Scientist: The target is aspartate racemase from Veillonellaceae: MKKLGLIGGIGPESTLLYYKKITERVYKRENLFPPLLIESLDVHRVLSYCGQKDYAGLTAYLDKGITNLVAGGAQVVAMTGNTPHIVFDKLSEKSHVPLVSSVAVTAHYVAEQGLKRPLLLGTLFTMREDFFKKAFRDKGIEAIVPEEADQLKVHKFIEKELEAGSITETAQKYFSNLVEEMIGSHHIDTLILGCTELPILFKTMNISVPVVDVTDVHVEALIKAVTE

The starting minibinder is: MTREELLAEIERKKEEFARFLERLAEKQAEVERLARAEGPFDTPEERAFIAWRGQQLGKFKEVRERNFREEIAEIERQLARL

Predicted structure:
Amino acid sequence: MKKLGLIGGIGPESTLLYYKKITERVYKRENLFPPLLIESLDVHRVLSYCGQKDYAGLTAYLDKGITNLVAGGAQVVAMTGNTPHIVFDKLSEKSHVPLVSSVAVTAHYVAEQGLKRPLLLGTLFTMREDFFKKAFRDKGIEAIVPEEADQLKVHKFIEKELEAGSITETAQKYFSNLVEEMIGSHHIDTLILGCTELPILFKTMNISVPVVDVTDVHVEALIKAVTE
Amino acid sequence: MTREELLAEIERKKEEFARFLERLAEKQAEVERLARAEGPFDTPEERAFIAWRGQQLGKFKEVRERNFREEIAEIERQLARL
């Protein structure tokens, strides 16, 4: 089994989720614990670079972490957050080992299912910026996001309620109405959950199309990359 | 499109759908294996997530089956107009 390196801390809860899922599934499949390194970084610095649009600074910060993982023997590397994928191509050019993109593997997974009209929900940065939509476009798929007013509401729910661990009837009703309206009006055939807080909510709901958890798809791709 | 081209398109779509069903069956078997196995973080929450993932695979199948039937029906309508 190849040694996996994770750029973590971006955010910390996401990194814990990756560690738990990878360790659990590898143990269930192989009856062993995977060789794993975590380079824990500061999510506030990542968000600051993104807020300033300092992508050269973001690239340098993340590349240093990747370099440390490779020096520690990592043979496959991934970032445990979607936001930093805005600089993925630059990081991949610099890396001496394969990087596994969460957004690229998600686009591949949807394409593999023969689906073409994904609705993308996530943080405002994920829905507003092009990097996730470009990954779908590279597969001939146009990812759809809500109108800007709803993008702001989705982001607010994530920050105010879901990150605090709350699941409210208000959030359930809002997301159900938004998603089902868009399924009808935009012929959505799958829903993409682009942050780790959204699956907690959506598992309590019955959505009329298949729902894709980006973390789950990414974890499966990482396990495949270290076992093949 | 000619009659021959439309018939070939039907066969191509059938082959694509068959490959989808094979890949889906493999994913479903893996979900069932994970659901039955014991692990170090085997909590009610993780078991519920594995079950939810299995439900989403079922929904992928339903959507893809519907799309396949509609695609074939459209090609058959084009053939009937030749």

All structures and binding effects here come from computation, not measurement.

Does changing the binder's aspartate 42 to glutamate and lysine 59 to tyrosine impair binding?

Colleague: Yes, predicted binding is severely impaired. Lys59 hydrogen-bonds to the target's Asn206 and Ile207 backbone, which a rigid ring may be unable to do, while glutamate keeps a negative charge near target Glu24. The mutant cannot be placed reliably, so the cause is uncertain.

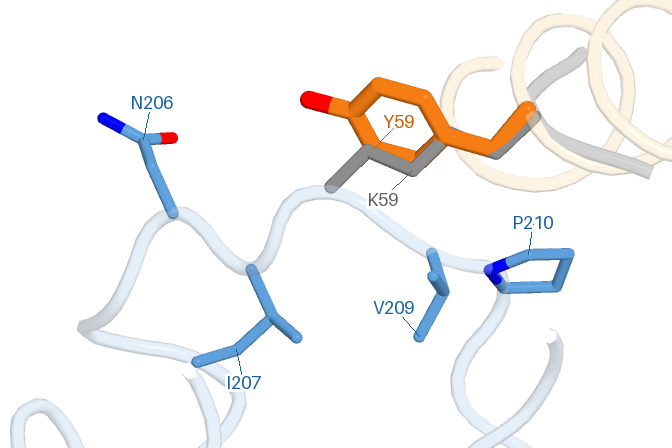
Lysine 59 to tyrosine, with the old side chain gray, the new one orange, and target Asn206, Ile207, Val209 and Pro210 blue. These views use one predicted model apiece and draw its polar contacts as dashes; the text goes by what most predictions agree on, which may be fewer bonds.

Scientist: Is glutamate 30 to phenylalanine, with glutamine 56 to methionine, deleterious?

Colleague: Yes, strongly deleterious in the prediction, with no trustworthy binding arrangement. Glu30 forms a salt bridge with target Arg29, and Gln56 hydrogen-bonds to the target's Val211 backbone. Nonpolar replacements presumably sacrifice both bonds.

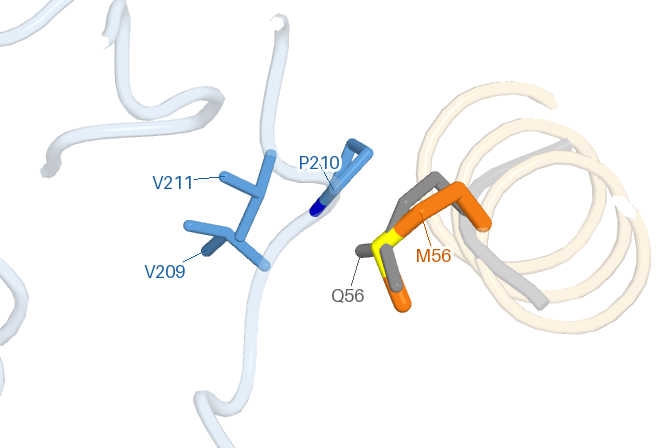
Glutamine 56 to methionine, beside target Val209, Pro210 and Val211.

Scientist: Tell me whether glutamate 38 to aspartate, with tryptophan 52 to glutamine, affects binding.

Colleague: It seems to: modelled binding weakens sharply. Trp52 rests against target Lys203 and Val211, whereas glutamine only grazes Lys203. Glu38 hardly engages the target, so losing the large ring is the likelier cause, though it isn't tested alone.

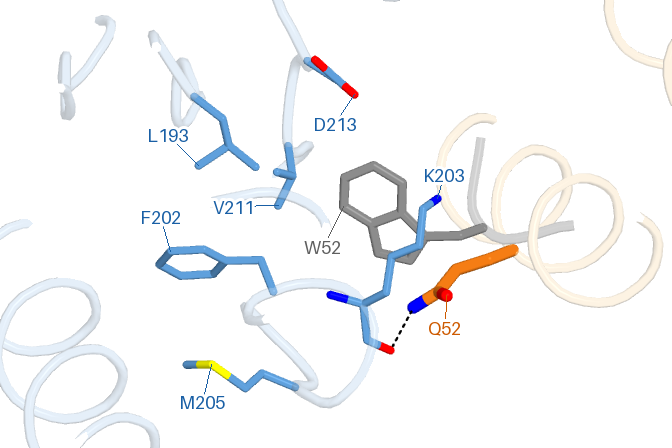
Tryptophan 52 to glutamine, near target Lys203, Val211 and Asp213.

Scientist: Is the mutant with arginine 23 to glutamate and lysine 59 to proline predicted to be the better binder?

Colleague: No, predicted worse. Position 23 loses its hydrogen bond to the target's Glu112 backbone, position 59 retains only contact with target Val209, and the binder shifts. Proline may also distort the second helix.

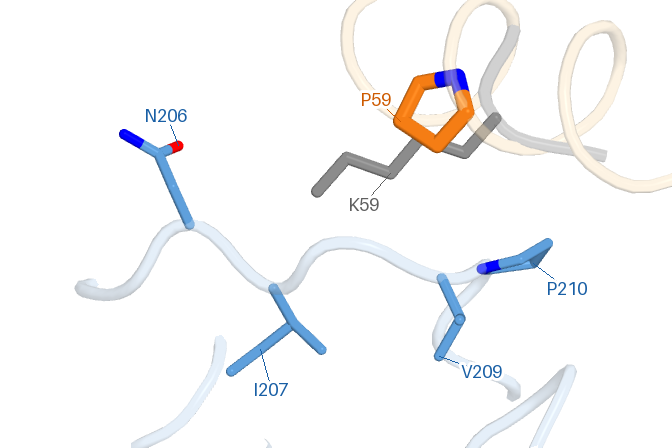
Lysine 59 to proline, beside target Asn206, Ile207, Val209 and Pro210.

Scientist: Quick sanity check on glutamine 78 to arginine: gain, loss, or wash?

Colleague: A predicted wash. Neither side chain, late in the second helix, makes lasting contact with the target.

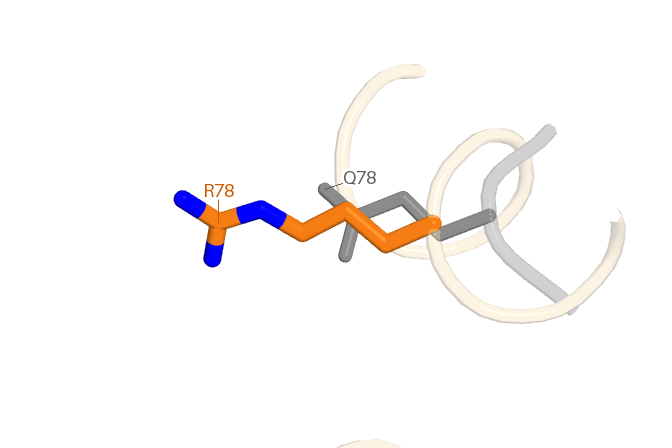
Glutamine 78 to arginine, with no target residue close enough to draw.

Scientist: What is the expected effect of aspartate 42 to serine?

Colleague: Essentially none is expected. This loop residue trades a like-charge encounter with target Glu24 for hydrogen bonds to it. That looks favorable, so the contacts don't explain the tie.

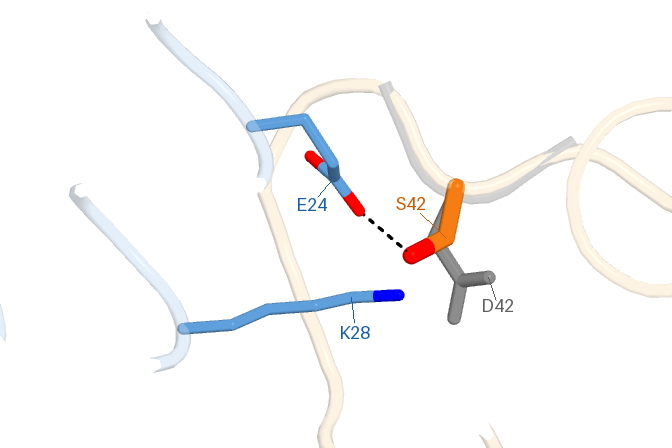
Aspartate 42 to serine, beside target Glu24 and Lys28.

Scientist: Does arginine 23 to lysine impair binding?

Colleague: No; predicted binding is left intact. Lysine gives up the first helix's hydrogen bond to the target's Glu112 backbone, suggesting that bond is dispensable.

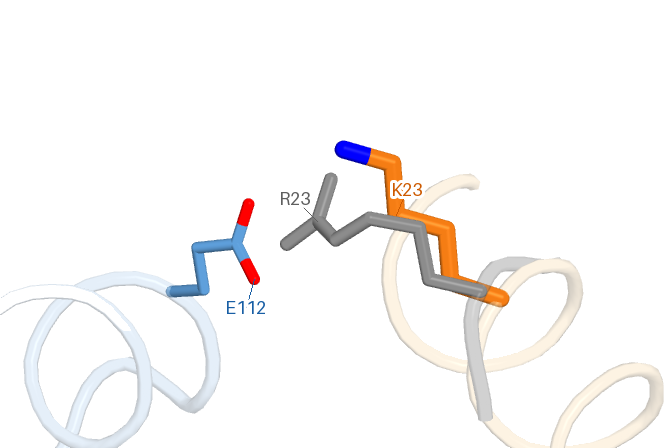
Arginine 23 to lysine, beside target Glu112.

Scientist: Is aspartate 42 to lysine, with isoleucine 50 to glutamine, deleterious?

Colleague: Yes, it is computed to be deleterious. Lysine could attract target Glu24 but finds no stable partner, and position 50 loses its faint touch on target Lys28. The first helix also loses packing against target Arg25, Arg29 and Tyr109. Either mutation could be responsible.

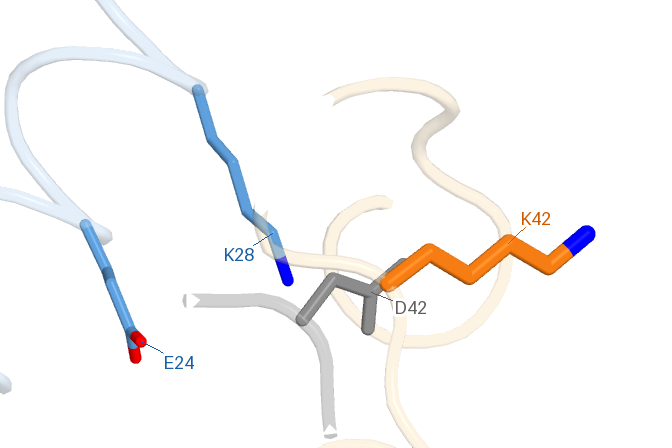
Aspartate 42 to lysine, beside target Glu24 and Lys28.

Scientist: Tell me whether aspartate 42 to leucine, with arginine 64 to leucine, affects binding.

Colleague: It seems to: predicted binding weakens. Leu64 settles against target Gly114, but Leu42 holds nothing on the target. The binder moves, breaking Glu30's salt bridge to target Arg29 and bringing its Lys13 near target Lys116, both plausible costs.

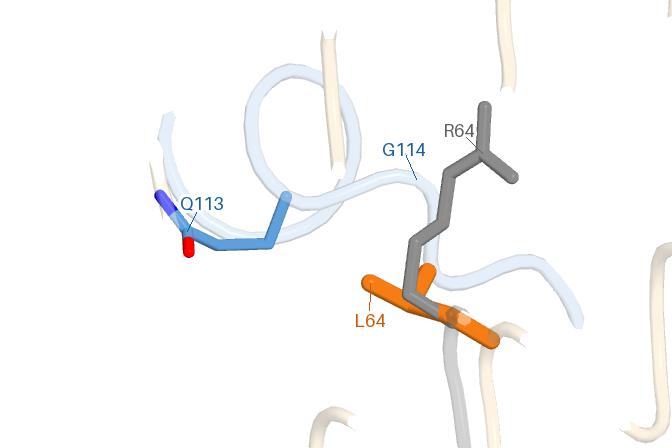
Arginine 64 to leucine, beside target Gln113 and Gly114.

Scientist: Is the mutant with glutamate 32 to aspartate and phenylalanine 49 to aspartate predicted to bind better?

Colleague: Yes, predicted better, and it becomes the best design so far. On the second helix, Phe49 lies against the target's charged Lys203, Asp213 and Asp216. Aspartate instead forms salt bridges with target Lys21 and Lys203, apparently outweighing repulsion from Asp216. Position 32 stays off the interface, making Asp49 the likelier, though unproven, contributor.

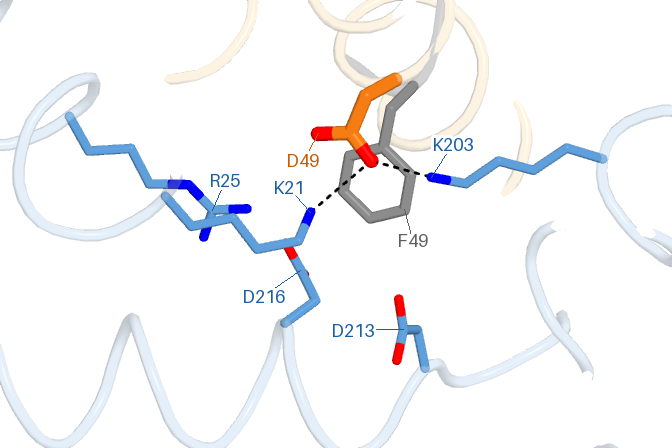
Phenylalanine 49 to aspartate, among target Lys21, Arg25, Lys203, Asp213 and Asp216.

Scientist: On that design, arginine 23 to glutamine: gain, loss, or wash?

Colleague: A wash, as modelled. Glutamine merely brushes target Glu112, again suggesting that arginine's hydrogen bond adds little. Arg23 stays.

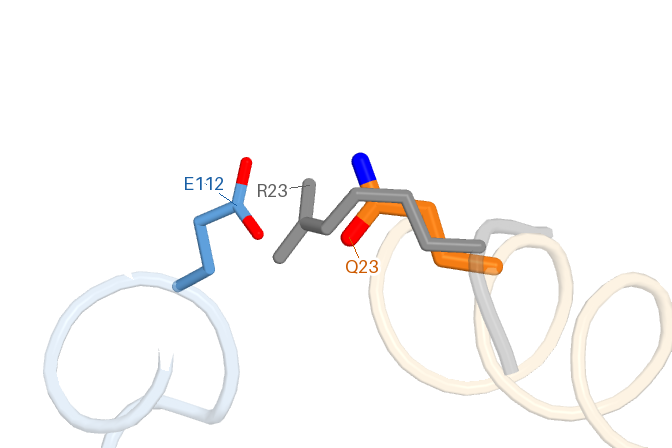
Arginine 23 to glutamine, beside target Glu112.

Scientist: What is the expected effect of leucine 34 to tryptophan with glycine 39 to arginine?

Colleague: They are expected to diminish binding. Trp34 leans on target Arg29, and Arg39 reaches from the loop to target Tyr27, Lys28 and Asn31. However, Glu30 loses its salt bridge to Arg29, and Pro40 its packing against target Glu24 and Phe33. The added bulk may displace more useful contacts than it makes.

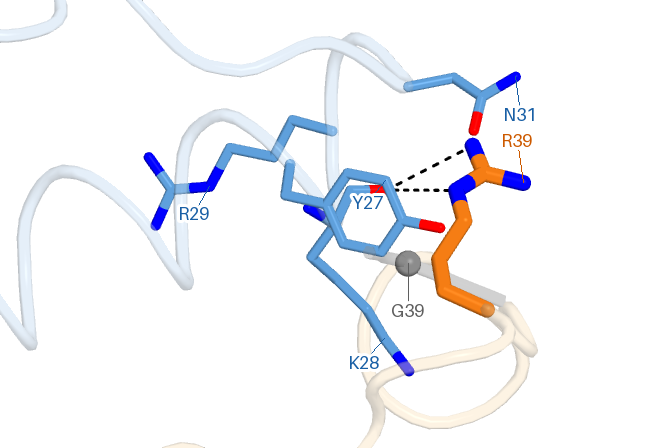
Glycine 39 to arginine, with the old binder overlaid on the new pose, near target Tyr27, Lys28, Arg29 and Asn31.

Scientist: Does leucine 34 to glutamate, with glutamate 62 to isoleucine, impair binding?

Colleague: No, it improves predicted binding, and both mutations join the best design so far. On the first helix, Glu34 keeps the backbone hydrogen bond to target Lys28 and adds a salt bridge to target Arg29, although binder Arg53 loses its bridge to target Glu220. An acid plausibly suits this basic patch. Position 62 has no persistent target contact, but its share can't be separated.

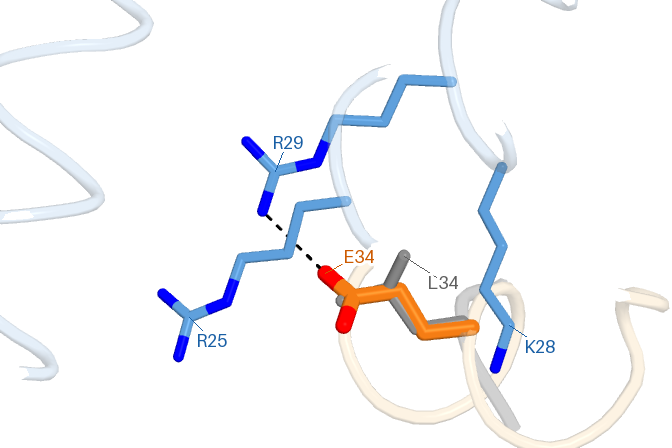
Leucine 34 to glutamate, beside target Arg25, Lys28 and Arg29.

Scientist: Is methionine 1 to arginine deleterious?

Colleague: No, it is predicted to be neutral. This end of the binder engages the target with neither side chain, and methionine stays.

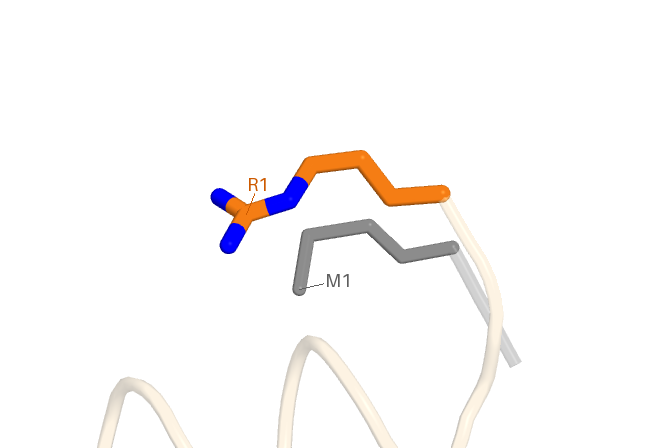
Methionine 1 to arginine, with no target residue close enough to draw.

Scientist: Tell me whether glutamine 56 to tyrosine affects binding.

Colleague: It seems to: computed binding weakens. Tyrosine still touches target Val211 but loses the hydrogen bond to its backbone, and binder Lys27 loses its salt bridge to target Glu112. New contacts farther along the second helix apparently don't compensate.

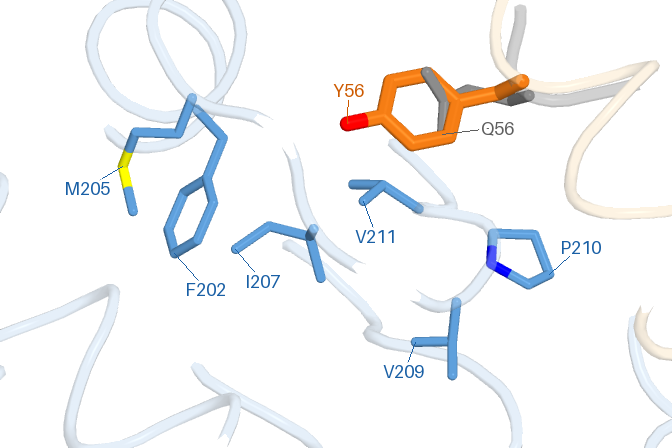
Glutamine 56 to tyrosine, near target Phe202, Val209, Pro210 and Val211.

Scientist: Is the phenylalanine 60 to isoleucine mutant predicted to be the better binder?

Colleague: Yes, predicted better, so it is kept. Isoleucine retains contact with target Tyr109, Gln113 and Pro210 while giving up Leu115 and Val212, and binder Asn67 gains a hydrogen bond to the target's Gly114 backbone. A smaller hydrophobic residue may let the second helix seat better. That bond also appears with Tyr56, so it can't be the whole explanation.

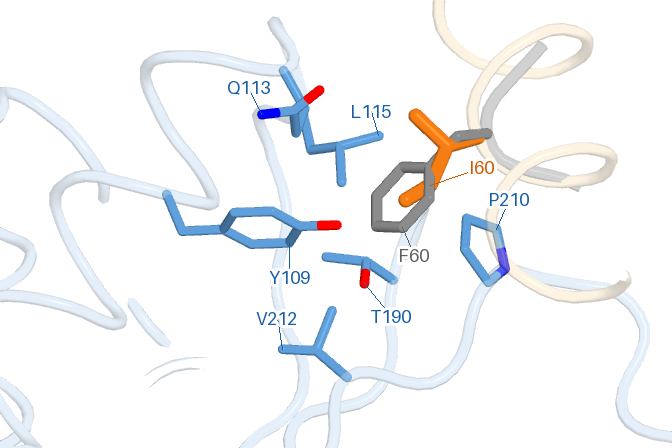
Phenylalanine 60 to isoleucine, among target Tyr109, Gln113, Leu115, Pro210 and Val212.

Scientist: Which design is best overall?

Colleague: The one combining glutamate 32 to aspartate, leucine 34 to glutamate, phenylalanine 49 to aspartate, phenylalanine 60 to isoleucine and glutamate 62 to isoleucine. It is predicted to bind far better than the start: MTREELLAEIERKKEEFARFLERLAEKQAEVDREARAEGPFDTPEERADIAWRGQQLGKIKIVRERNFREEIAEIERQLARL

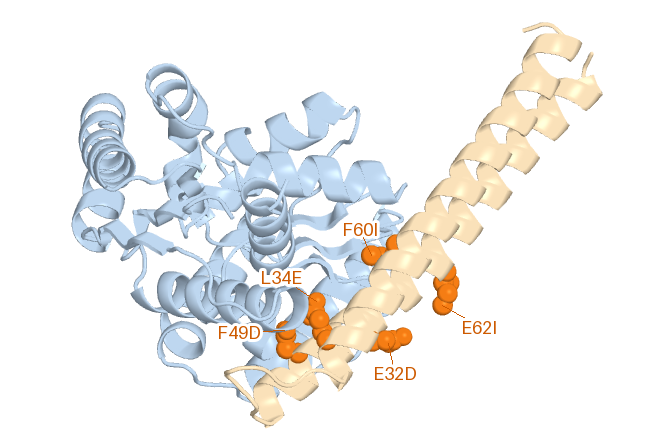
The final complex, with the target pale blue, the binder pale orange, and side chains that differ from the start as orange spheres.

Scientist: What does this target want from a binder?

Colleague: The predictions favor acids facing its basic residues: Glu30 and Glu34 at target Arg29, and Asp49 between target Lys21 and Lys203. Along the second helix, they favor a large ring at 52 against target Lys203 and Val211, hydrogen-bond donors Gln56 and Lys59 for the target's Val211 and Ile207 backbone, and a compact hydrophobic residue at 60. The binder's Pro40 and Phe41, never mutated, cover the surface around target Glu24. Binder positions 1, 23 and 78 tolerate the single mutations tried, and 42 accepts serine.

The predictions argue against shrinking Trp52, removing those donors, putting proline in the second helix, or crowding positions 34 and 39. Only the preferences at 56 and 60 rest on single mutations; the others are inferred from pairs.